Side-chain swaps in a minibinder against a winged helix-turn-helix protein

The target was a winged helix-turn-helix domain-containing protein from Pseudomonadota.

Target sequence: QARTLSVDGKPATLSSSEFALLKIFVNHALRTLTRKRLLELLHGPEYDGTDRGIDVQVWRLRRILETDPSTPRFIQTVRGRGYVFVPDGEAHAQT

Starting binder sequence: QFSNSGNTLIIEADSDELDYERLRRDPNYRAMRLKDDGKAIYIIIFNRPVSEEEARRIVERFLRQ

Backbone model:
């Protein structure tokens, strides 16, 4: 059974780690999540591993979601803070 | 189950419960479906913010028979 994301009818297959991270972003739409917070949501509050893995997983998600991963619209970087999922891909907003 | 965040409605459901193809083709909405073995999260983006009651009516309209 494949984990898939469909955007405008275009399906893409996700790994279990990609699916888990995207699900967290979707459940926290429009809220900036720090790398620490993302790791806590993925692995639990006592996880003390490196946060470098988050950047790689975000990069992988961007390649699936974004028309141009170097100019991301859906998973945006908030400089000095972390990442935010913007469902409409148009503007970063706090809600 | 659903949650509403401004112009975005997020629905967790059985994977065929909403008619994703009809939803995404409607010019009033944009839609994403995140699917895993019998379950799905639907992300529905409206052109404007909608009330929770309006969001529920839209969801009911797109329920698969």
């Amino acid at each position: 059974q494949a984990r898939t994301l469909s955007v405008d009818g275009k399906p893409a297959t996700l790994s279990s780690s990609e699916f888990a991270l995207l699900k967290i972003f979707v459940n926290h739409a429009l809220r900036t999540l720090t790398r620490k917070r993302l790791l806590e949501l993925l692995h639990g509050p006592e996880y003390d591993g490196t946060d470098r893995g988050i950047d790689v997983q975000v990069w992988r998600l961007r390649r699936i979601l974004e028309t141009d991963p170097s100019t991301p619209r859906f998973i945006q970087t908030v400089r000095g803070r972390g990442y935010v999922f913007v469902p409409d891909g148009e503007a970063h907003a706090q809600t | 189950q659903f949650s509403n965040s401004g112009n975005t409605l997020i629905i967790e459901a059985d994977s065929d419960e909403l008619d994703y193809e009809r939803l995404r083709r409607d010019p009033n909405y944009r839609a994403m479906r995140l699917k895993d073995d019998g379950k799905a999260i639907y992300i529905i983006i409206f052109n404007r913010p909608v009330s929770e009651e309006e969001a529920r009516r839209i969801v009911e309209r797109f329920l698969r028979q």

All structures were modeled rather than measured, so every effect on binding is a prediction.

Step 1. R33K changed a residue on the binder's third strand whose backbone was hydrogen-bonded to that of target S6. The swap was predicted to diminish binding and was dropped. K33 kept the backbone bond, while binder R30 traded a hydrogen bond to the backbone of target D88 for a salt bridge with target D8. These contacts did not clearly explain the loss.

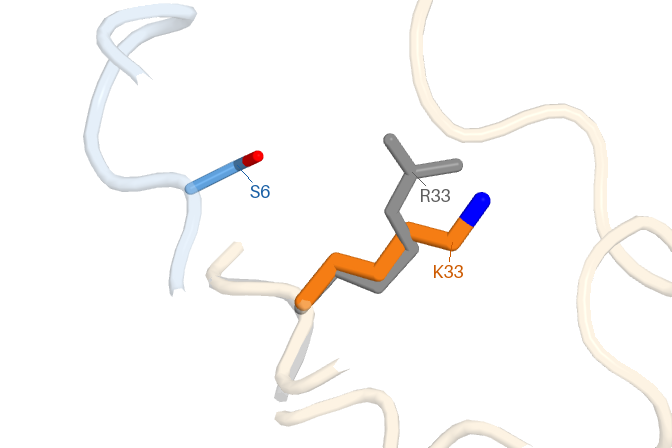
R33K beside target S6, with the old side chain in gray, the new one in orange and the target in blue. Here and below, any dashes link polar atoms that lie close in one sampled model; the text counts only contacts that most of the models share.

Step 2. D36E lengthened a third-strand acid that lay against target R3 and F19 and formed a salt bridge with R3. It too was predicted to diminish binding, so the starting design stayed. E36 made the same contacts, and binder Y20 gained a hydrogen bond to target S6, leaving no evident cause for the decline.

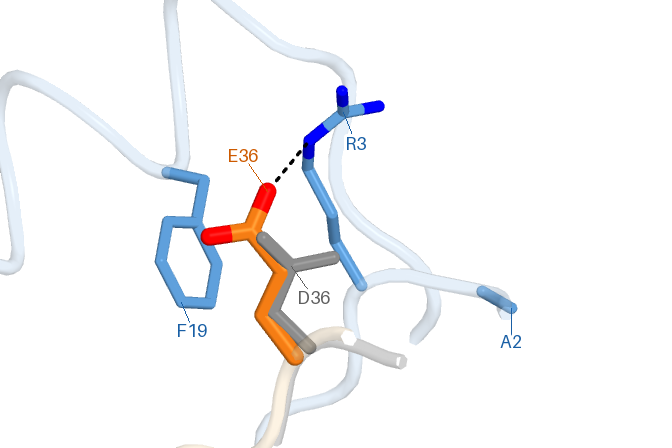
D36E with target A2, R3 and F19.

Step 3. R24H/D36E paired the same swap, beside target R3 and F19, with one in the binder's first helix, where R24 rested on target loop residues D8 and G9. The pair was predicted to boost binding and became the best design so far. Both new residues kept their predecessors' contacts. Binder R30 gained a salt bridge with target D8, and the backbone of binder A31 gained hydrogen bonds to D8. Since D36E alone had been unfavorable, the benefit appeared to depend on H24, whose shorter side chain may have let the target loop settle against the third strand.

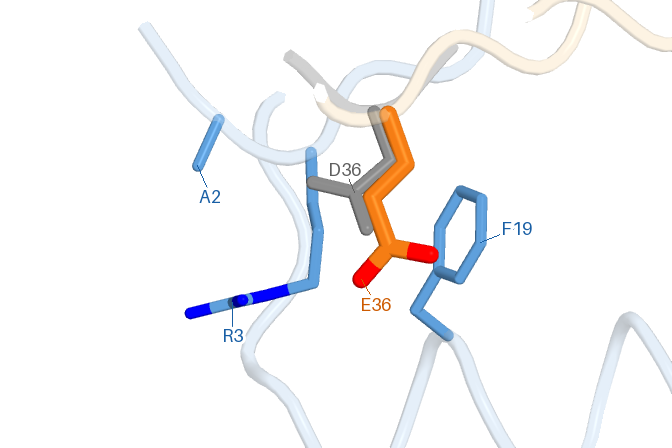
The D36E swap of this pair, with target A2, R3 and F19.

Step 4. K35D/I41E introduced two acids. Binder K35, on the third strand, had paired with the backbone of target T4, and I41, on the fourth, had touched target K23. The swaps were predicted to diminish binding sharply and were discarded. The variant could not be placed reliably on the target. Aspartate's poor fit to strands or the loss of a nonpolar contact could have been responsible.

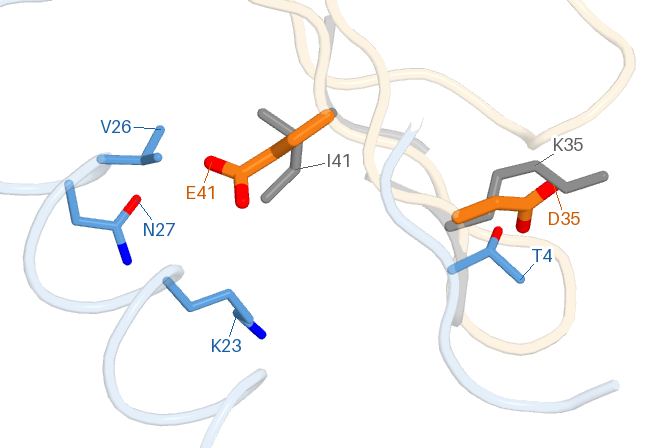
K35D/I41E laid onto the earlier design's pose, with target T4, K23, V26 and N27.

Step 5. A31H enlarged a third-strand residue whose backbone bonded to target D8. This was predicted to diminish binding greatly, and alanine was retained. H31 kept those bonds and pressed against D8, and binder E36 gained a salt bridge with target K23. However, binder Y20 lost its bond to the D8 backbone, and binder M32 lost contact with target F74. The larger side chain may have crowded the target loop.

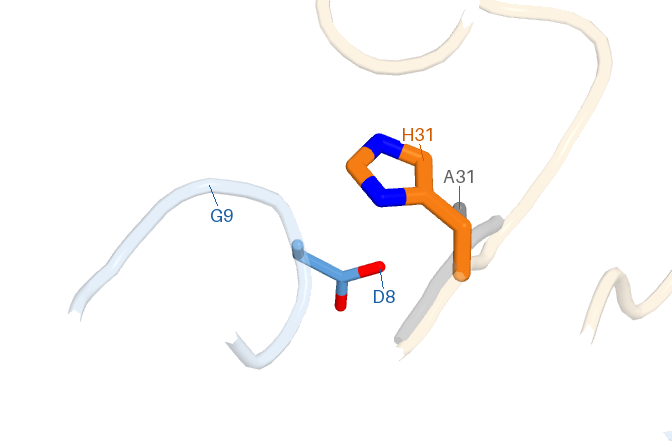
A31H beside target D8 and G9.

Step 6. R33L/K35L replaced two basic third-strand residues that paired with the backbones of target S6 and T4, respectively. Predicted to diminish binding substantially, the pair was rejected. Both backbone bonds survived, while binder Y20 gained a hydrogen bond to target S6 and lost contact with target G9. Leucines may have been poor neighbors for the target's serine and threonine, although neither swap could be blamed individually.

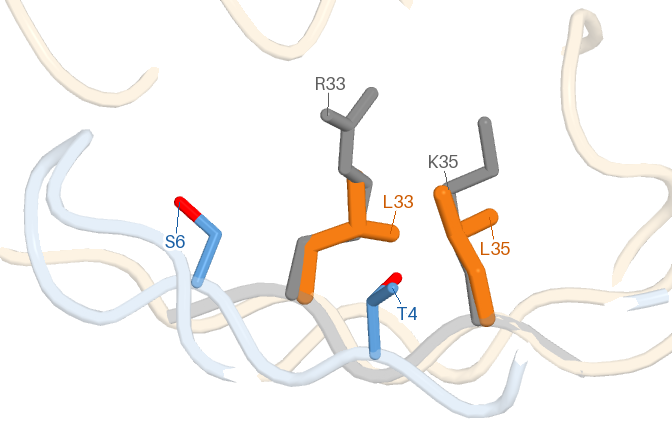
R33L/K35L with target T4 and S6.

Step 7. D37F put an aromatic ring in a binder loop, where aspartate had only grazed target A2. Predicted binding was essentially unchanged, and the swap was not kept. F37 lay against target Q1 and R3, but contact so near the end of the chain, often a mobile region, was apparently worth little.

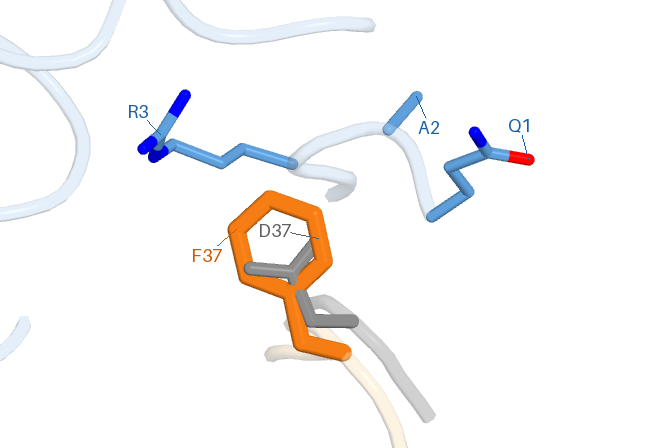
D37F with target Q1, A2 and R3.

Step 8. R33K, at the residue paired with target S6, was repeated on the design carrying R24H/D36E. This time it was predicted to leave binding about the same, and arginine stayed. The backbone bond persisted, as expected for a contact that does not use the side chain. The contacts did not establish why the outcome differed from step 1.

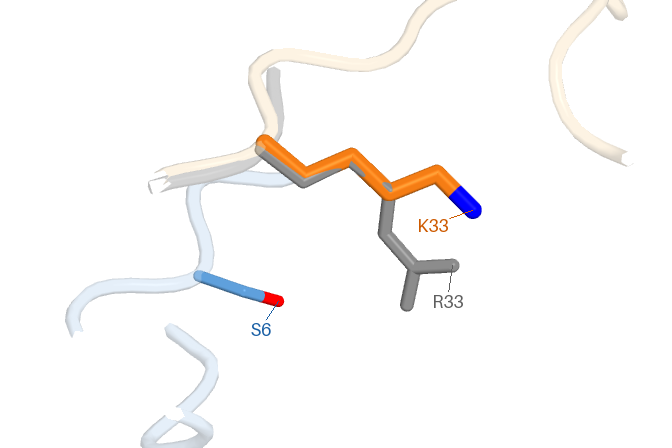
R33K opposite target S6.

Step 9. M32L/E36Y altered two third-strand side chains: M32 had nestled against target V7 and F74, and E36 had touched target F19 and formed the salt bridge with target R3. Together they were predicted to diminish binding severely, and neither was carried forward. No dependable binding arrangement emerged. Tyrosine could not supply the negative charge, and branched leucine may have fitted less well than flexible methionine, but the two effects were not separated.

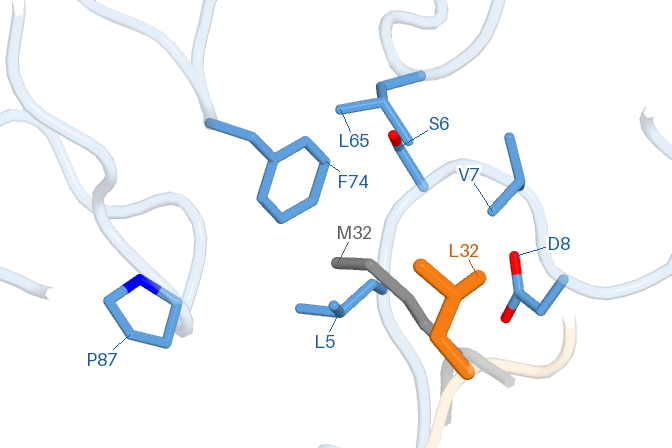
The M32L swap of this pair, with target residues including V7, L65, F74 and P87.

Step 10. S5R changed a serine on the binder's first strand that made only glancing contact with target L30. The swap had no appreciable effect on predicted binding and was set aside. R5 formed a salt bridge with target D88 and a hydrogen bond to the backbone of target A91. The cost of ordering and desolvating a long side chain may have offset these gains.

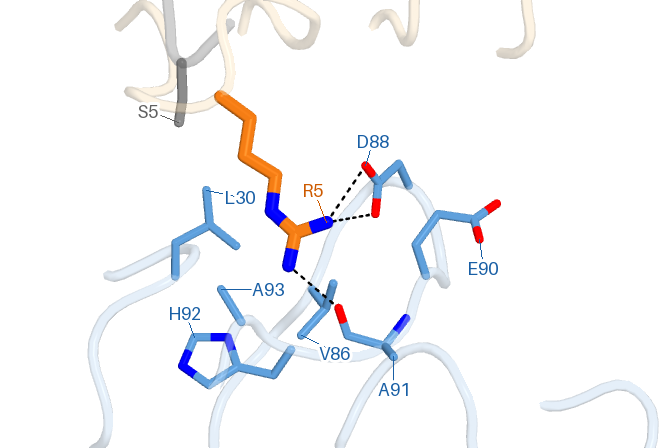
S5R, with the old binder laid onto the new pose, near target residues including L30, D88 and A91.

Step 11. K35F placed an aromatic residue at the third-strand position paired with target T4. On its own it was predicted to diminish binding sharply, so lysine remained. The modeling gave no trustworthy complex from which to read contacts. Together with step 6, the result suggested that this position tolerated hydrophobic side chains poorly.

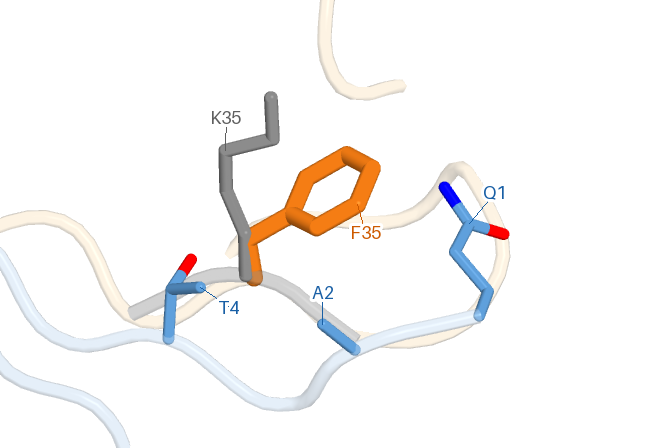
K35F with target Q1, A2 and T4.

Step 12. K35E reversed the charge at the same position opposite target T4. Predicted binding held roughly level, and the best design so far was unchanged. E35 kept the backbone pairing and added a hydrogen bond to T4, while binder R30 lay against target D8 but lost its salt bridge there. A long polar side chain thus seemed to matter more than the sign of its charge, and charge reversal here was unlikely to explain step 4 by itself.

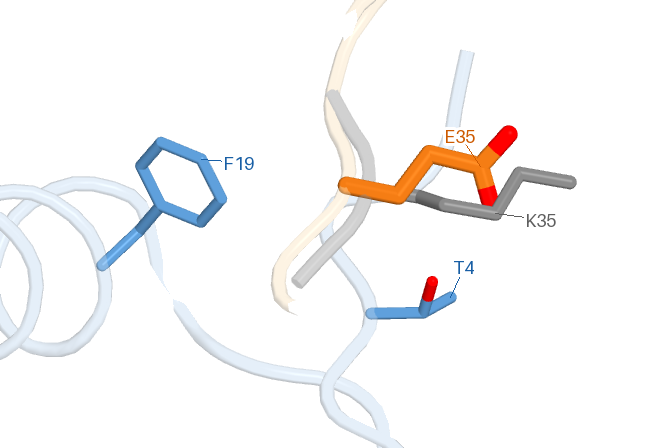
K35E with target T4 and F19.

Step 13. N4H changed a residue on the binder's first strand that had no consistent contact with the target. It was predicted to boost binding and joined R24H/D36E in the best design so far. H4 made no lasting contact either, so the interface did not explain the gain. An indirect effect on the binder's own sheet was possible.

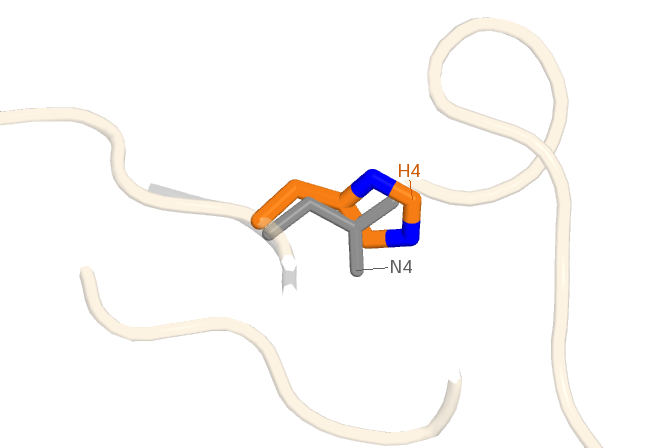
N4H, with no target residue near enough to be drawn.

Step 14. R30S shortened a third-strand arginine that, in the best design so far, lay against target D8 and hydrogen-bonded to the backbone of target D88. The swap was predicted to diminish binding greatly and was abandoned. The binder's placement became uncertain. Serine was probably too short to link the two target loops as arginine had.

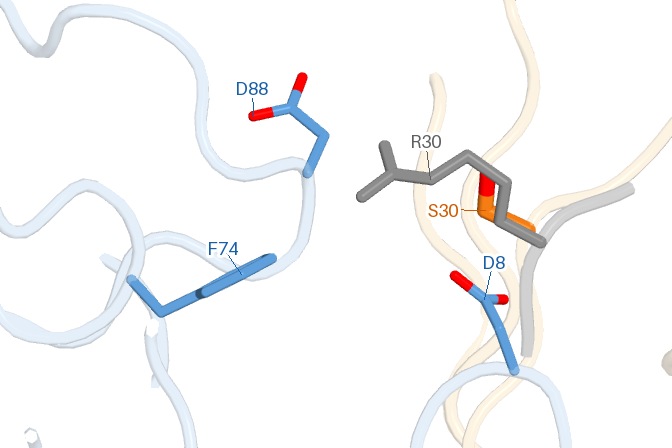
R30S laid onto the earlier design's pose, with target D8, F74 and D88.

Step 15. D37T replaced the binder's loop aspartate, which now just brushed target Q1. Binding was predicted to stay much as it was, and aspartate was kept. T37 only skimmed target Q1 and A2. As with phenylalanine in step 7, the side chain at this edge of the interface seemed to count for little.

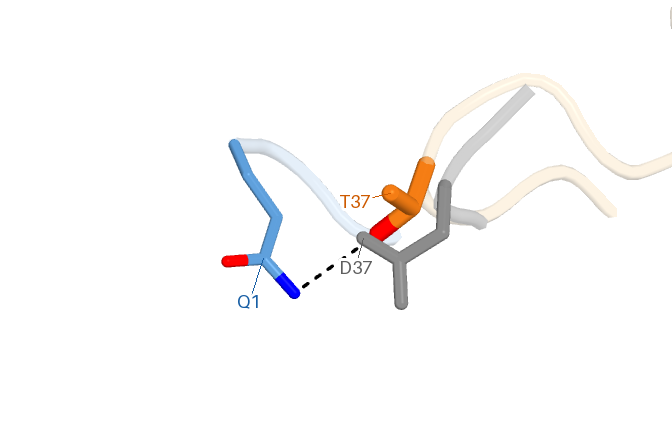
D37T near target Q1.

Step 16. R33K, again at the backbone partner of target S6, was applied to the design that included N4H. It made little difference to predicted binding and was not adopted. K33 preserved the backbone bond. Lysine appeared to be a passable substitute in the later designs, but it offered no advantage in any background.

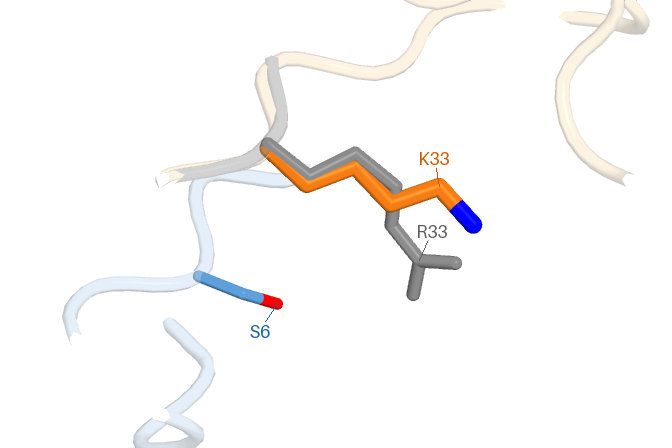
R33K next to target S6.

Step 17. E36Q removed the charge from the binder glutamate that touched target F19 and formed a salt bridge with target R3. This was predicted to diminish binding severely, and glutamate stayed. The variant had no well-defined position on the target. Because glutamine is nearly the same size and shape as glutamate, loss of the charge pairing with R3 was the likeliest cause.

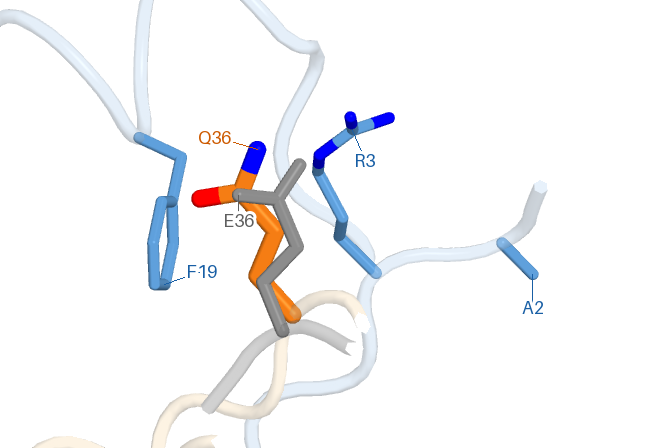
E36Q with target A2, R3 and F19.

Step 18. E36L made the same neighbor of target R3 and F19 hydrophobic. The swap was predicted to diminish binding by a wide margin and was rejected. Again the complex could not be modeled with confidence. Any nonpolar contact leucine might offer F19 apparently could not replace the salt bridge, in line with the glutamine and tyrosine variants.

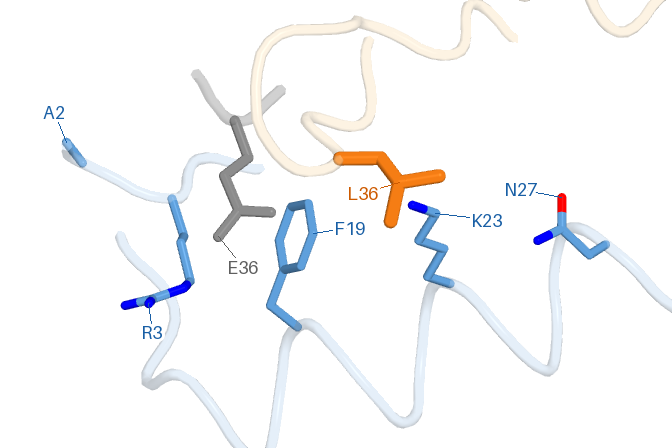
E36L laid onto the earlier design's pose, with target residues including R3, F19 and K23.

The best design overall came from step 13 and carried N4H/R24H/D36E. Together these swaps were predicted to boost binding greatly over the starting design, and the interface was modeled with confidence.

Final binder sequence: QFSHSGNTLIIEADSDELDYERLHRDPNYRAMRLKEDGKAIYIIIFNRPVSEEEARRIVERFLRQ

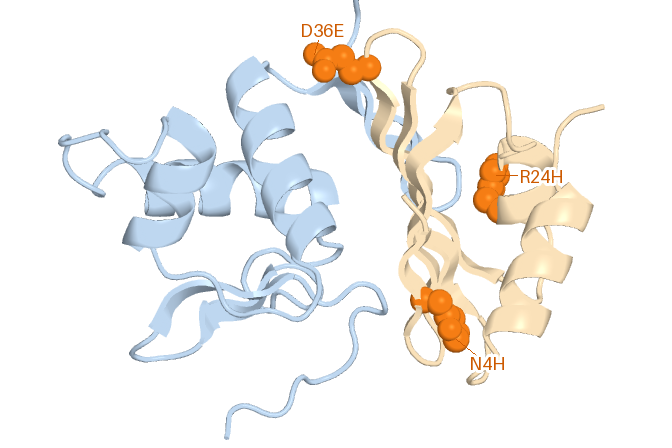
The final complex, with the target in pale blue, the binder in pale orange and the side chains changed by N4H/R24H/D36E as orange spheres.

Overall, the predictions favored a binder whose third strand paired with the target backbone, through binder positions 31, 33 and 35 opposite target D8, S6 and T4. Although these bonds used the backbone, the side chains mattered. Position 31 favored small alanine over histidine, position 33 favored arginine or in some backgrounds tolerated lysine, and position 35 accepted a long charged residue of either sign. Near the strand's ends, the predictions favored arginine at 30, reaching target D8 and D88, and an acid at 36 facing target R3. Glutamate at 36 was part of an improvement only alongside histidine at 24, which joined binder Y20 against target D8 and G9. Histidine at binder position 4 was also favored, for no visible reason.

Nonpolar side chains supplied much of the remaining modeled interface. Binder M32 met target V7 and F74, and binder L34 met target F19, L22 and K23. Binder I10 and I43 covered target V26, binder I41 touched target K23, and binder I45 lay on target P87 and D88. None was swapped alone, so their importance was inferred mainly from the structures.

The predictions argued against neutralizing position 36, shortening R30, adding bulk at 31 or placing a hydrophobic residue at 35. Extra contacts at the rim, from binder positions 5 and 37, brought no predicted gain in binding.